# Antibody substitutions against a nuclear transport factor 2 family protein

The site on this nuclear transport factor 2 family protein from Cytophagales poses a problem of mixed chemistry. Aliphatic and aromatic side chains lie beside a polar turn that carries glutamine, aspartate and exposed backbone. An antibody has to cover the nonpolar surface while replacing the hydrogen bonds that the polar groups would otherwise make with water.

Target sequence: MSTLEEIQLVEQRLREAMLGSNIEELDALLSDELLVTGPDGKLVGKADDLAAHRTGIVRIESMVPQETIIKILPETAVVFALMAMQGFIQDQAFAGLYRYTRVWSRQTGNWQIVAAHISPAT

Starting heavy and light variable domains: VH: EVQLVQSGAEVKKPGSSVKVSCKASGGSFYLTSVSWVRQAPGQGLEWMGGIVTMFNQANYAQKFQGRVTITADESTSTAYMELSSLRSEDTAVYYCARAGDDPLGVFIWGQGTLVTVSS VL: NFMLTQPHSVSESPGKTVTISCTRSSGSISPYFVYWYQQRPGSAPTTVIYRNNNRPSGVPDRFSGSIDSSSNSASLTISGLKTEDEADYYCQSADLTLLVRVFGGGTKLTVL

The predicted pose of the binder on its target:
Amino acid sequence: MSTLEEIQLVEQRLREAMLGSNIEELDALLSDELLVTGPDGKLVGKADDLAAHRTGIVRIESMVPQETIIKILPETAVVFALMAMQGFIQDQAFAGLYRYTRVWSRQTGNWQIVAAHISPAT
Amino acid sequence: EVQLVQSGAEVKKPGSSVKVSCKASGGSFYLTSVSWVRQAPGQGLEWMGGIVTMFNQANYAQKFQGRVTITADESTSTAYMELSSLRSEDTAVYYCARAGDDPLGVFIWGQGTLVTVSS
Amino acid sequence: NFMLTQPHSVSESPGKTVTISCTRSSGSISPYFVYWYQQRPGSAPTTVIYRNNNRPSGVPDRFSGSIDSSSNSASLTISGLKTEDEADYYCQSADLTLLVRVFGGGTKLTVL
């Protein structure tokens, strides 16, 4: 399996885990050192990201990829994904287009996300 | 423990606007949504709209579309609801509400703000 | 674009069981969570059921919620009624396509 194919698989696992709020899968896919920059510019770590799914603060009902660009580097991949999403934040409905940037690392032997950014796409 | 404190009661003339504030203290404003719900005297609860603060995205009930504006200021942990072109029928208690942090999904409510519209 | 219809009032004797219905007028109720709030005069509402059938800490287990997809409705059931349960009760649900929340009209529960 090529590195590109490996990244496509872990991206699919991530989407399924986010849609199902699958904490066990999210825990496996997220590095303990993860930092995510939110659209408000705030940084959050893995524990807060998992807690948002565990508690149901975030519930994603639909994620449809619109664009995906994958750049392969040594032991690293950078994914740029434009996503049409619908869901709830604290049970308030939201819908829109969102741009994700995710950095995957194989440093631990398995692909894990070490950094991410999400913002609304204008 | 998250607490929601709303601005004080207001008396307004028909045709004017009112802006009610809702300040959150204790807990995070991150990944929040804030709803605005009103209750006229002797009447039921009526959802006016809400905002997802992370995305700065507000949505409104059709009845209020065009008259209500809901905003949030993360630097002060405060949400706002502005209702324009006030009428006597807008006399109500206005509540803000958001889910608590533990357990999630349980709304915590502000104390309410009475807005009286009279000539 | 939809309504949640509740009976205007219900009454029952202490120790008995009451069920308050909440029927969605259009579109399916099943994909969305239903919440139940209790409101006593002069007070802000408090949550008695969240996400269909869960109780917040401090709410007695005699309060329960359920969904019936075939009748497109939710129900709040209160068993072992006490006089302190006398209040107004509201259901609330959402719609993802419309991006709204909707409250039911409210039910006045009288414990006789």

Residues are numbered sequentially along each chain, and antibody residues are marked heavy or light. All structures and binding effects are computed rather than measured, so they may be mistaken.

## Light-chain CDR3

Trial 1 makes the substitution light D95W, and predicted affinity is lower. The aspartate only grazes target A93, and with tryptophan the antibody cannot be placed reliably. So faint a contact explains little, though the large ring may disturb the shape of the loop.

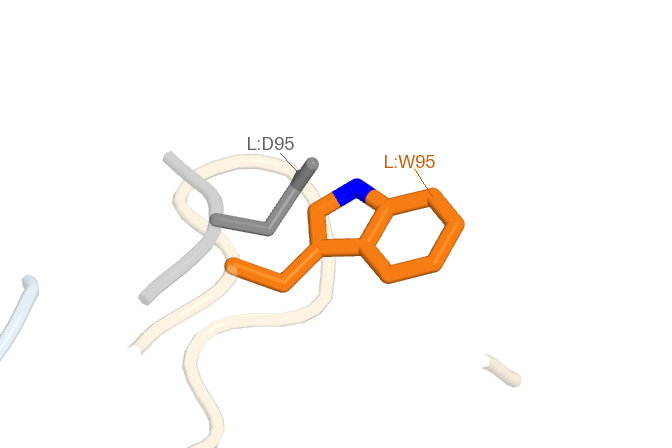
Light D95W, with the old side chain in gray and the new one in orange; target residues, blue in other close-ups, are too distant to appear. Here and below, any dashes link polar atoms that lie close in one sampled model; the text goes by what most predictions agree on, which may be fewer bonds.

In trial 2, light R101K leaves predicted affinity about the same, and the parent sequence is kept. Arginine hydrogen-bonds to target Q92 and the backbone of Q90 and D91, whereas lysine simply rests against Q92. Elsewhere, heavy L31 gains contact with target I57. The contacts do not make clear why losing those bonds costs so little.

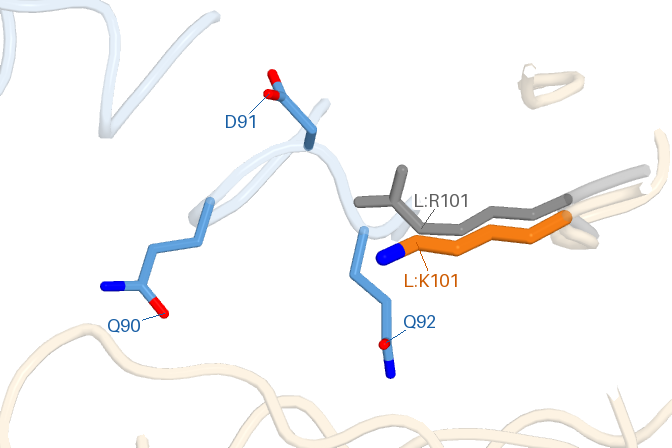
Light R101K beside target Q90, D91 and Q92.

## Heavy-chain CDR1 and CDR2

The modelled interface deteriorates with heavy V52T in trial 3. This CDR2 valine sits against target I89 and Q92, and the variant has no dependable binding geometry. Threonine is similar in shape but swaps a methyl for a hydroxyl, which suggests that the position needs nonpolar surface.

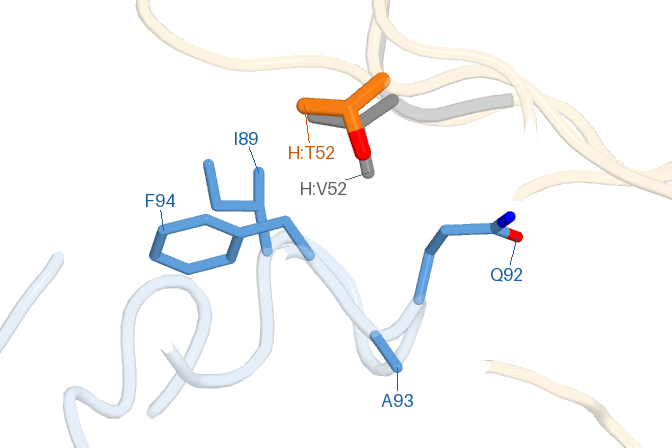
Heavy V52T with target I89, Q92, A93 and F94.

Trial 4, heavy V52P, gives much lower predicted affinity. Valine's contacts with target I89 and Q92 again give way to an uncertain pose. Proline is nonpolar, but it restricts the backbone and lacks an amide hydrogen, so local conformation probably matters here too.

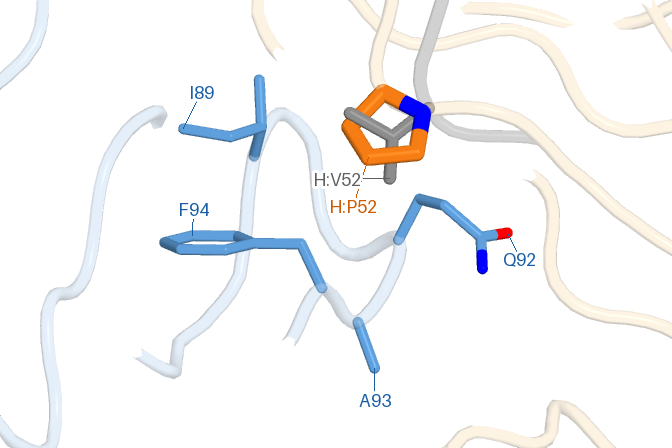
Heavy V52P with target I89, Q92, A93 and F94.

Trial 5 introduces heavy S33F in CDR1, and the modelled interface deteriorates sharply. Serine hydrogen-bonds to the backbone of target I89 and Q90, bonds to Q90 through its own backbone, and touches Q92. The variant cannot be positioned with confidence. Phenylalanine has no hydroxyl and is probably too large to sit so close to the turn.

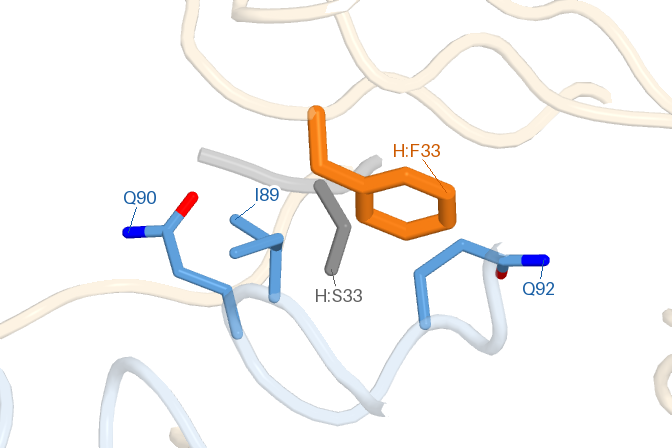
Heavy S33F near target I89, Q90 and Q92.

With heavy T32S in trial 6, predicted affinity is higher, and the variant becomes the parent sequence. Threonine presses against target Q90, while serine only brushes I89 and Q90. Heavy L31 gains contact with target I57, but heavy N59 loses its bond to the target A93 backbone and light R101 no longer leans on target D91. Removing a methyl may let CDR1 settle more comfortably, although the contacts alone do not account for the gain.

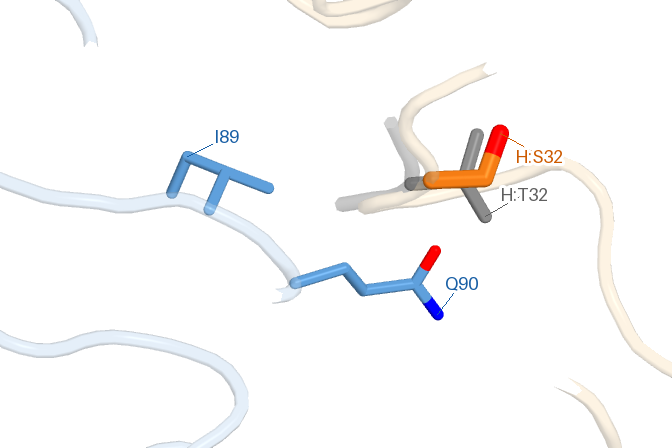
Heavy T32S beside target I89 and Q90.

Trial 7 adds heavy S33I to this new parent sequence, and predicted affinity is far lower. In the parent, serine still hydrogen-bonds with target Q90 and touches Q92; with isoleucine, no trustworthy complex emerges. A branched hydrocarbon cannot replace the hydroxyl's bond and may crowd the target backbone.

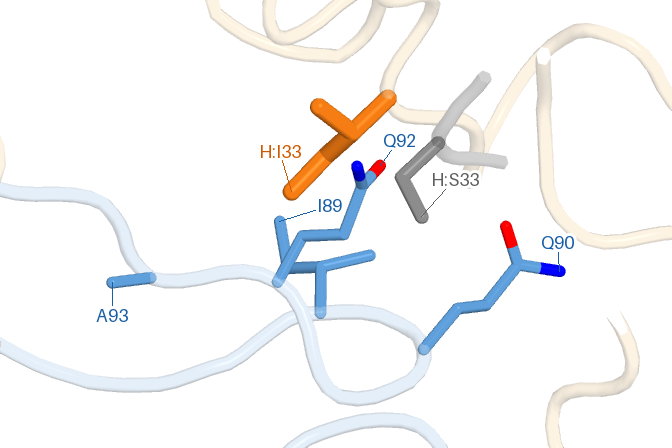
Heavy S33I with target I89, Q90, Q92 and A93.

Heavy S33L, in trial 8, also makes the modelled interface deteriorate severely. The pose is unresolved, so nothing can be identified in place of serine's bonds to target Q90. Moving the branch farther from the backbone does not help, and all three replacements point to a need for a small, polar residue.

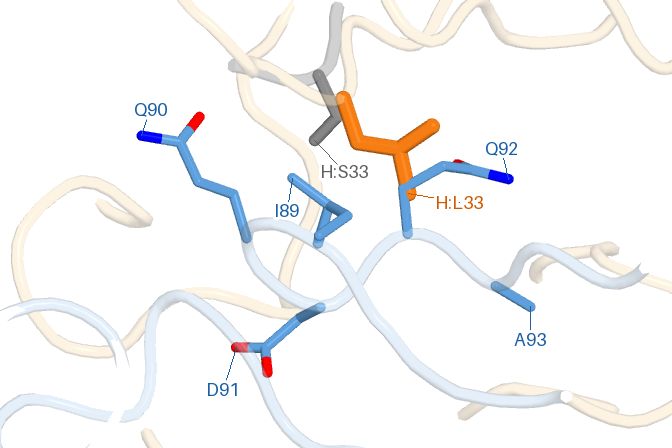
Heavy S33L, laid onto the earlier design's pose, with target I89, Q90, D91, Q92 and A93.

Predicted affinity is much lower for heavy N59D in trial 9. This CDR2 asparagine now only skims target Q92 and A93, yet aspartate leaves the binding mode uncertain. Since the two are nearly the same size, the likely cost is a negative charge at the interface or the loss of a hydrogen-bond donor.

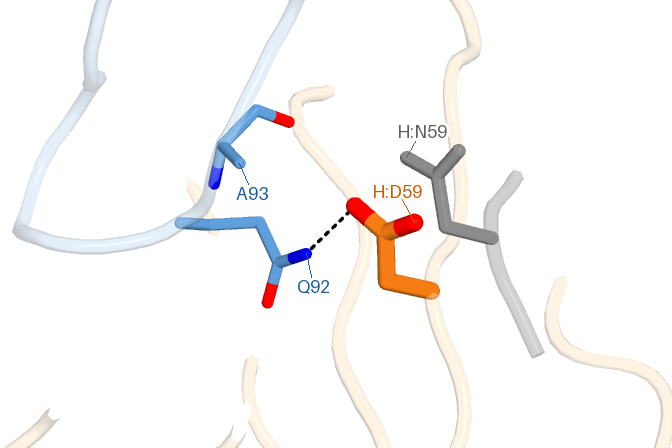
Heavy N59D near target Q92 and A93.

In trial 10, heavy M54Y improves the modelled interface greatly and enters the parent sequence. Methionine at this CDR2 position contacts target P39 alone, whereas tyrosine reaches G38, P39, I89 and I118. Heavy F55 also gains target I89, and the heavy A99 backbone bonds to target Q90. The broad, rigid ring appears to fill a largely nonpolar patch that methionine leaves partly uncovered.

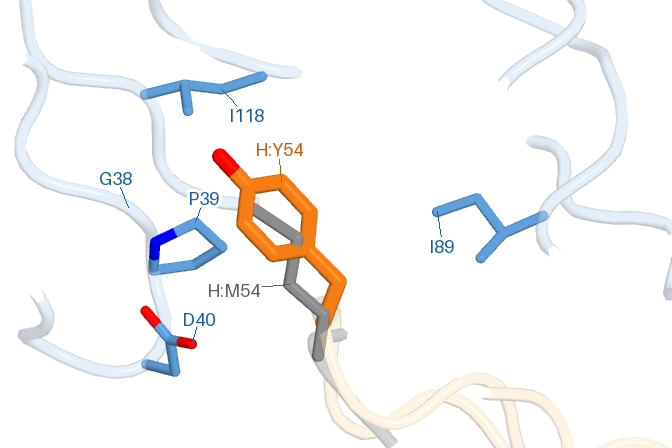
Heavy M54Y with target G38, P39, D40, I89 and I118.

Trial 11 tests heavy L31Q in CDR1, and predicted affinity is lower. Leucine lies against target I57, while glutamine makes only glancing contact with I57, I89 and Q90. Heavy Q57 also loses contact with target F94. A polar amide is probably a poorer partner for the target's isoleucine.

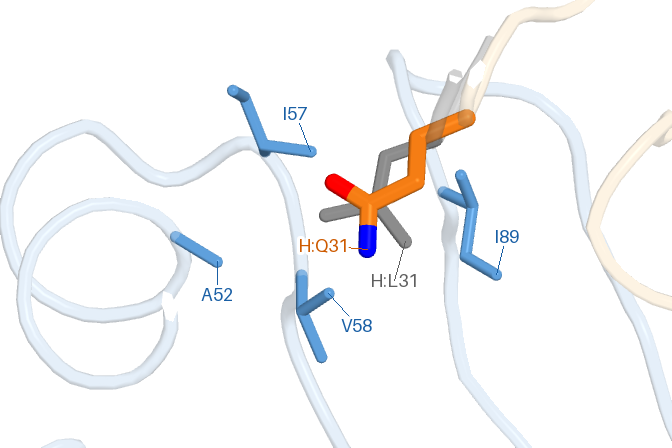
Heavy L31Q with target A52, I57, V58 and I89.

## The CDR3 loops and their surroundings

The modelled interface deteriorates in trial 12, light V100L. Neither residue at this CDR3 position stays in contact with the target. However, light Y35 loses its packing against target D91, and light R51 loses its bond to the target G56 backbone. The effect seems indirect, perhaps because leucine shifts neighbouring loops.

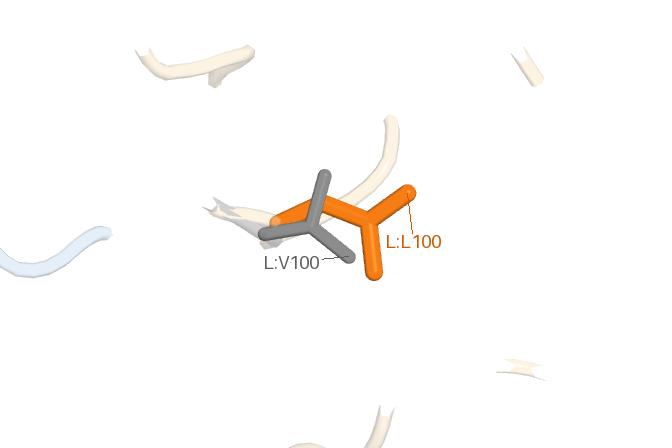
Light V100L, with no target residue near enough to be drawn.

Trial 13 makes heavy L31W, which lowers predicted affinity. Tryptophan extends leucine's contact with target I57 to A52, V58 and I89, and its backbone bonds to Q90. Meanwhile, the backbones of heavy S33 and A99 lose their bonds to target Q90. The added surface may come at the price of a strained fit around the turn; taken with the glutamine result, this suggests that a medium-sized hydrophobic residue suits the position.

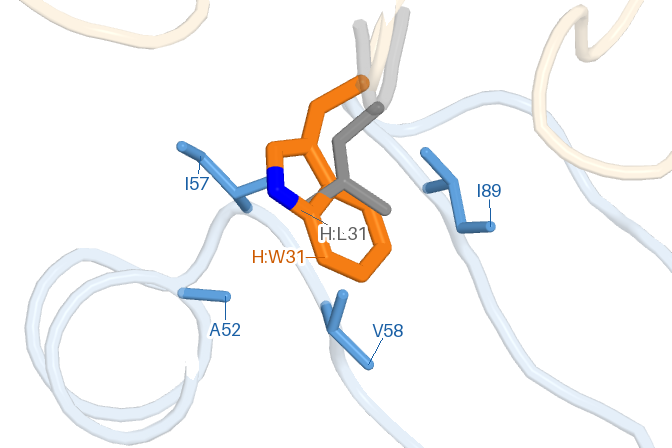
Heavy L31W with target A52, I57, V58 and I89.

For light L99W in trial 14, predicted affinity is far lower. This CDR3 leucine lies along target A93, F94 and A95, and the variant finds no convincing placement. There is probably too little room against that strand for an indole ring.

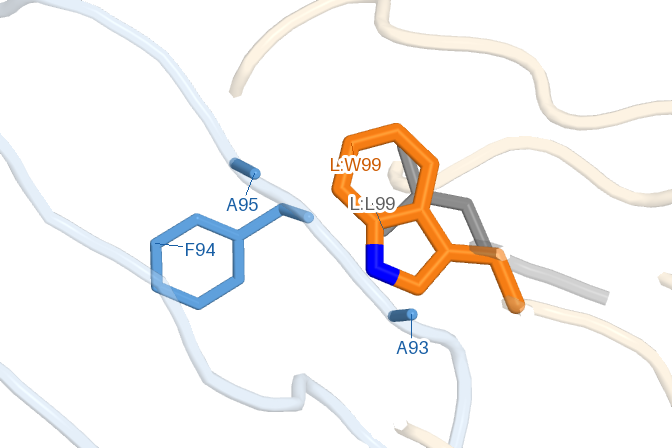
Light L99W beside target A93, F94 and A95.

In trial 15, heavy L104P in CDR3 improves the modelled interface and is carried forward. Leucine contacts target G56 and I57; proline keeps both and adds T55. Backbone bonds to target Q90 pass from heavy S33 and A99 to heavy L31 and G105, and heavy Q57 loses contact with target F94. The proline ring may hold CDR3 in a shape that suits both the target's helix end and its turn.

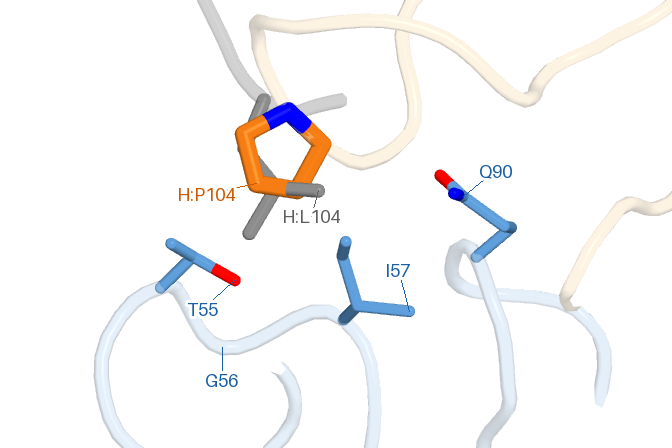
Heavy L104P with target T55, G56, I57 and Q90.

Trial 16 places heavy G50H in CDR2, and predicted affinity is lower than for the parent sequence. Glycine scarcely reaches target Q92, whereas histidine contacts Q92 and A93 and bonds to the A93 backbone. Heavy S35 gains a bond to target Q92, and heavy S33 rearranges its bonds to the turn. However, heavy V52 loses contact with target Q92, and heavy G105 loses its bond to target Q90. Filling this space may displace interactions worth more than those it adds.

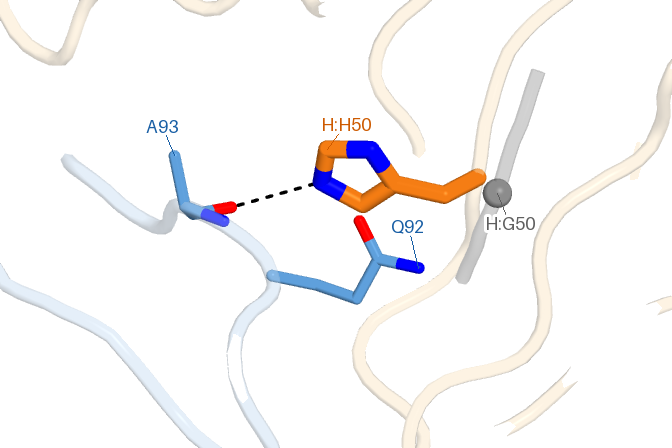
Heavy G50H beside target Q92 and A93.

## The whole interface

The best design in the series carries heavy T32S, M54Y and L104P, with the light chain unchanged. Its predicted affinity is much higher than that of the start, and its interface is modelled with confidence.

Final sequence: VH: EVQLVQSGAEVKKPGSSVKVSCKASGGSFYLSSVSWVRQAPGQGLEWMGGIVTYFNQANYAQKFQGRVTITADESTSTAYMELSSLRSEDTAVYYCARAGDDPPGVFIWGQGTLVTVSS VL: NFMLTQPHSVSESPGKTVTISCTRSSGSISPYFVYWYQQRPGSAPTTVIYRNNNRPSGVPDRFSGSIDSSSNSASLTISGLKTEDEADYYCQSADLTLLVRVFGGGTKLTVL

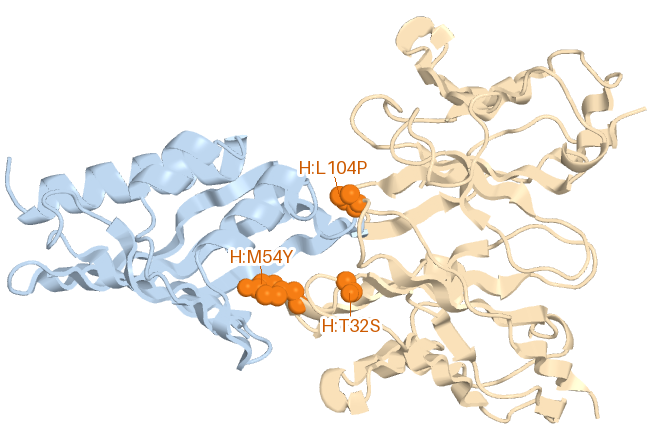
The final complex, with the target in pale blue, the antibody in pale orange and the side chains that differ from the start as orange spheres.

On the target's nonpolar patch around P39, I89 and I118, the predictions favor aromatic rings at heavy 54 and 55, with valine at heavy 52 alongside. Near target I57 they favor leucine at heavy 31 and proline at heavy 104. Light L96 and L99 cover the strands on either side of the turn.

At the turn itself, the predictions favor small residues and hydrogen bonding. Serine is preferred at heavy 32 and 33, and the backbones of heavy L31 and G105 engage target Q90. Target D91 takes a hydrogen bond from light Y35 and a salt bridge from light R51, although neither position is varied here. At light 101, arginine and lysine fare about equally.

The predictions disfavor bulky hydrophobic residues at heavy 33, added polarity at heavy 31 or 52, proline at heavy 52 and aspartate at heavy 59. They also disfavor the larger residues tried at heavy 31 and 50 and at light 95, 99 and 100. Extra bulk is favored on the patch by target P39, while the polar turn appears to need a close, uncrowded fit.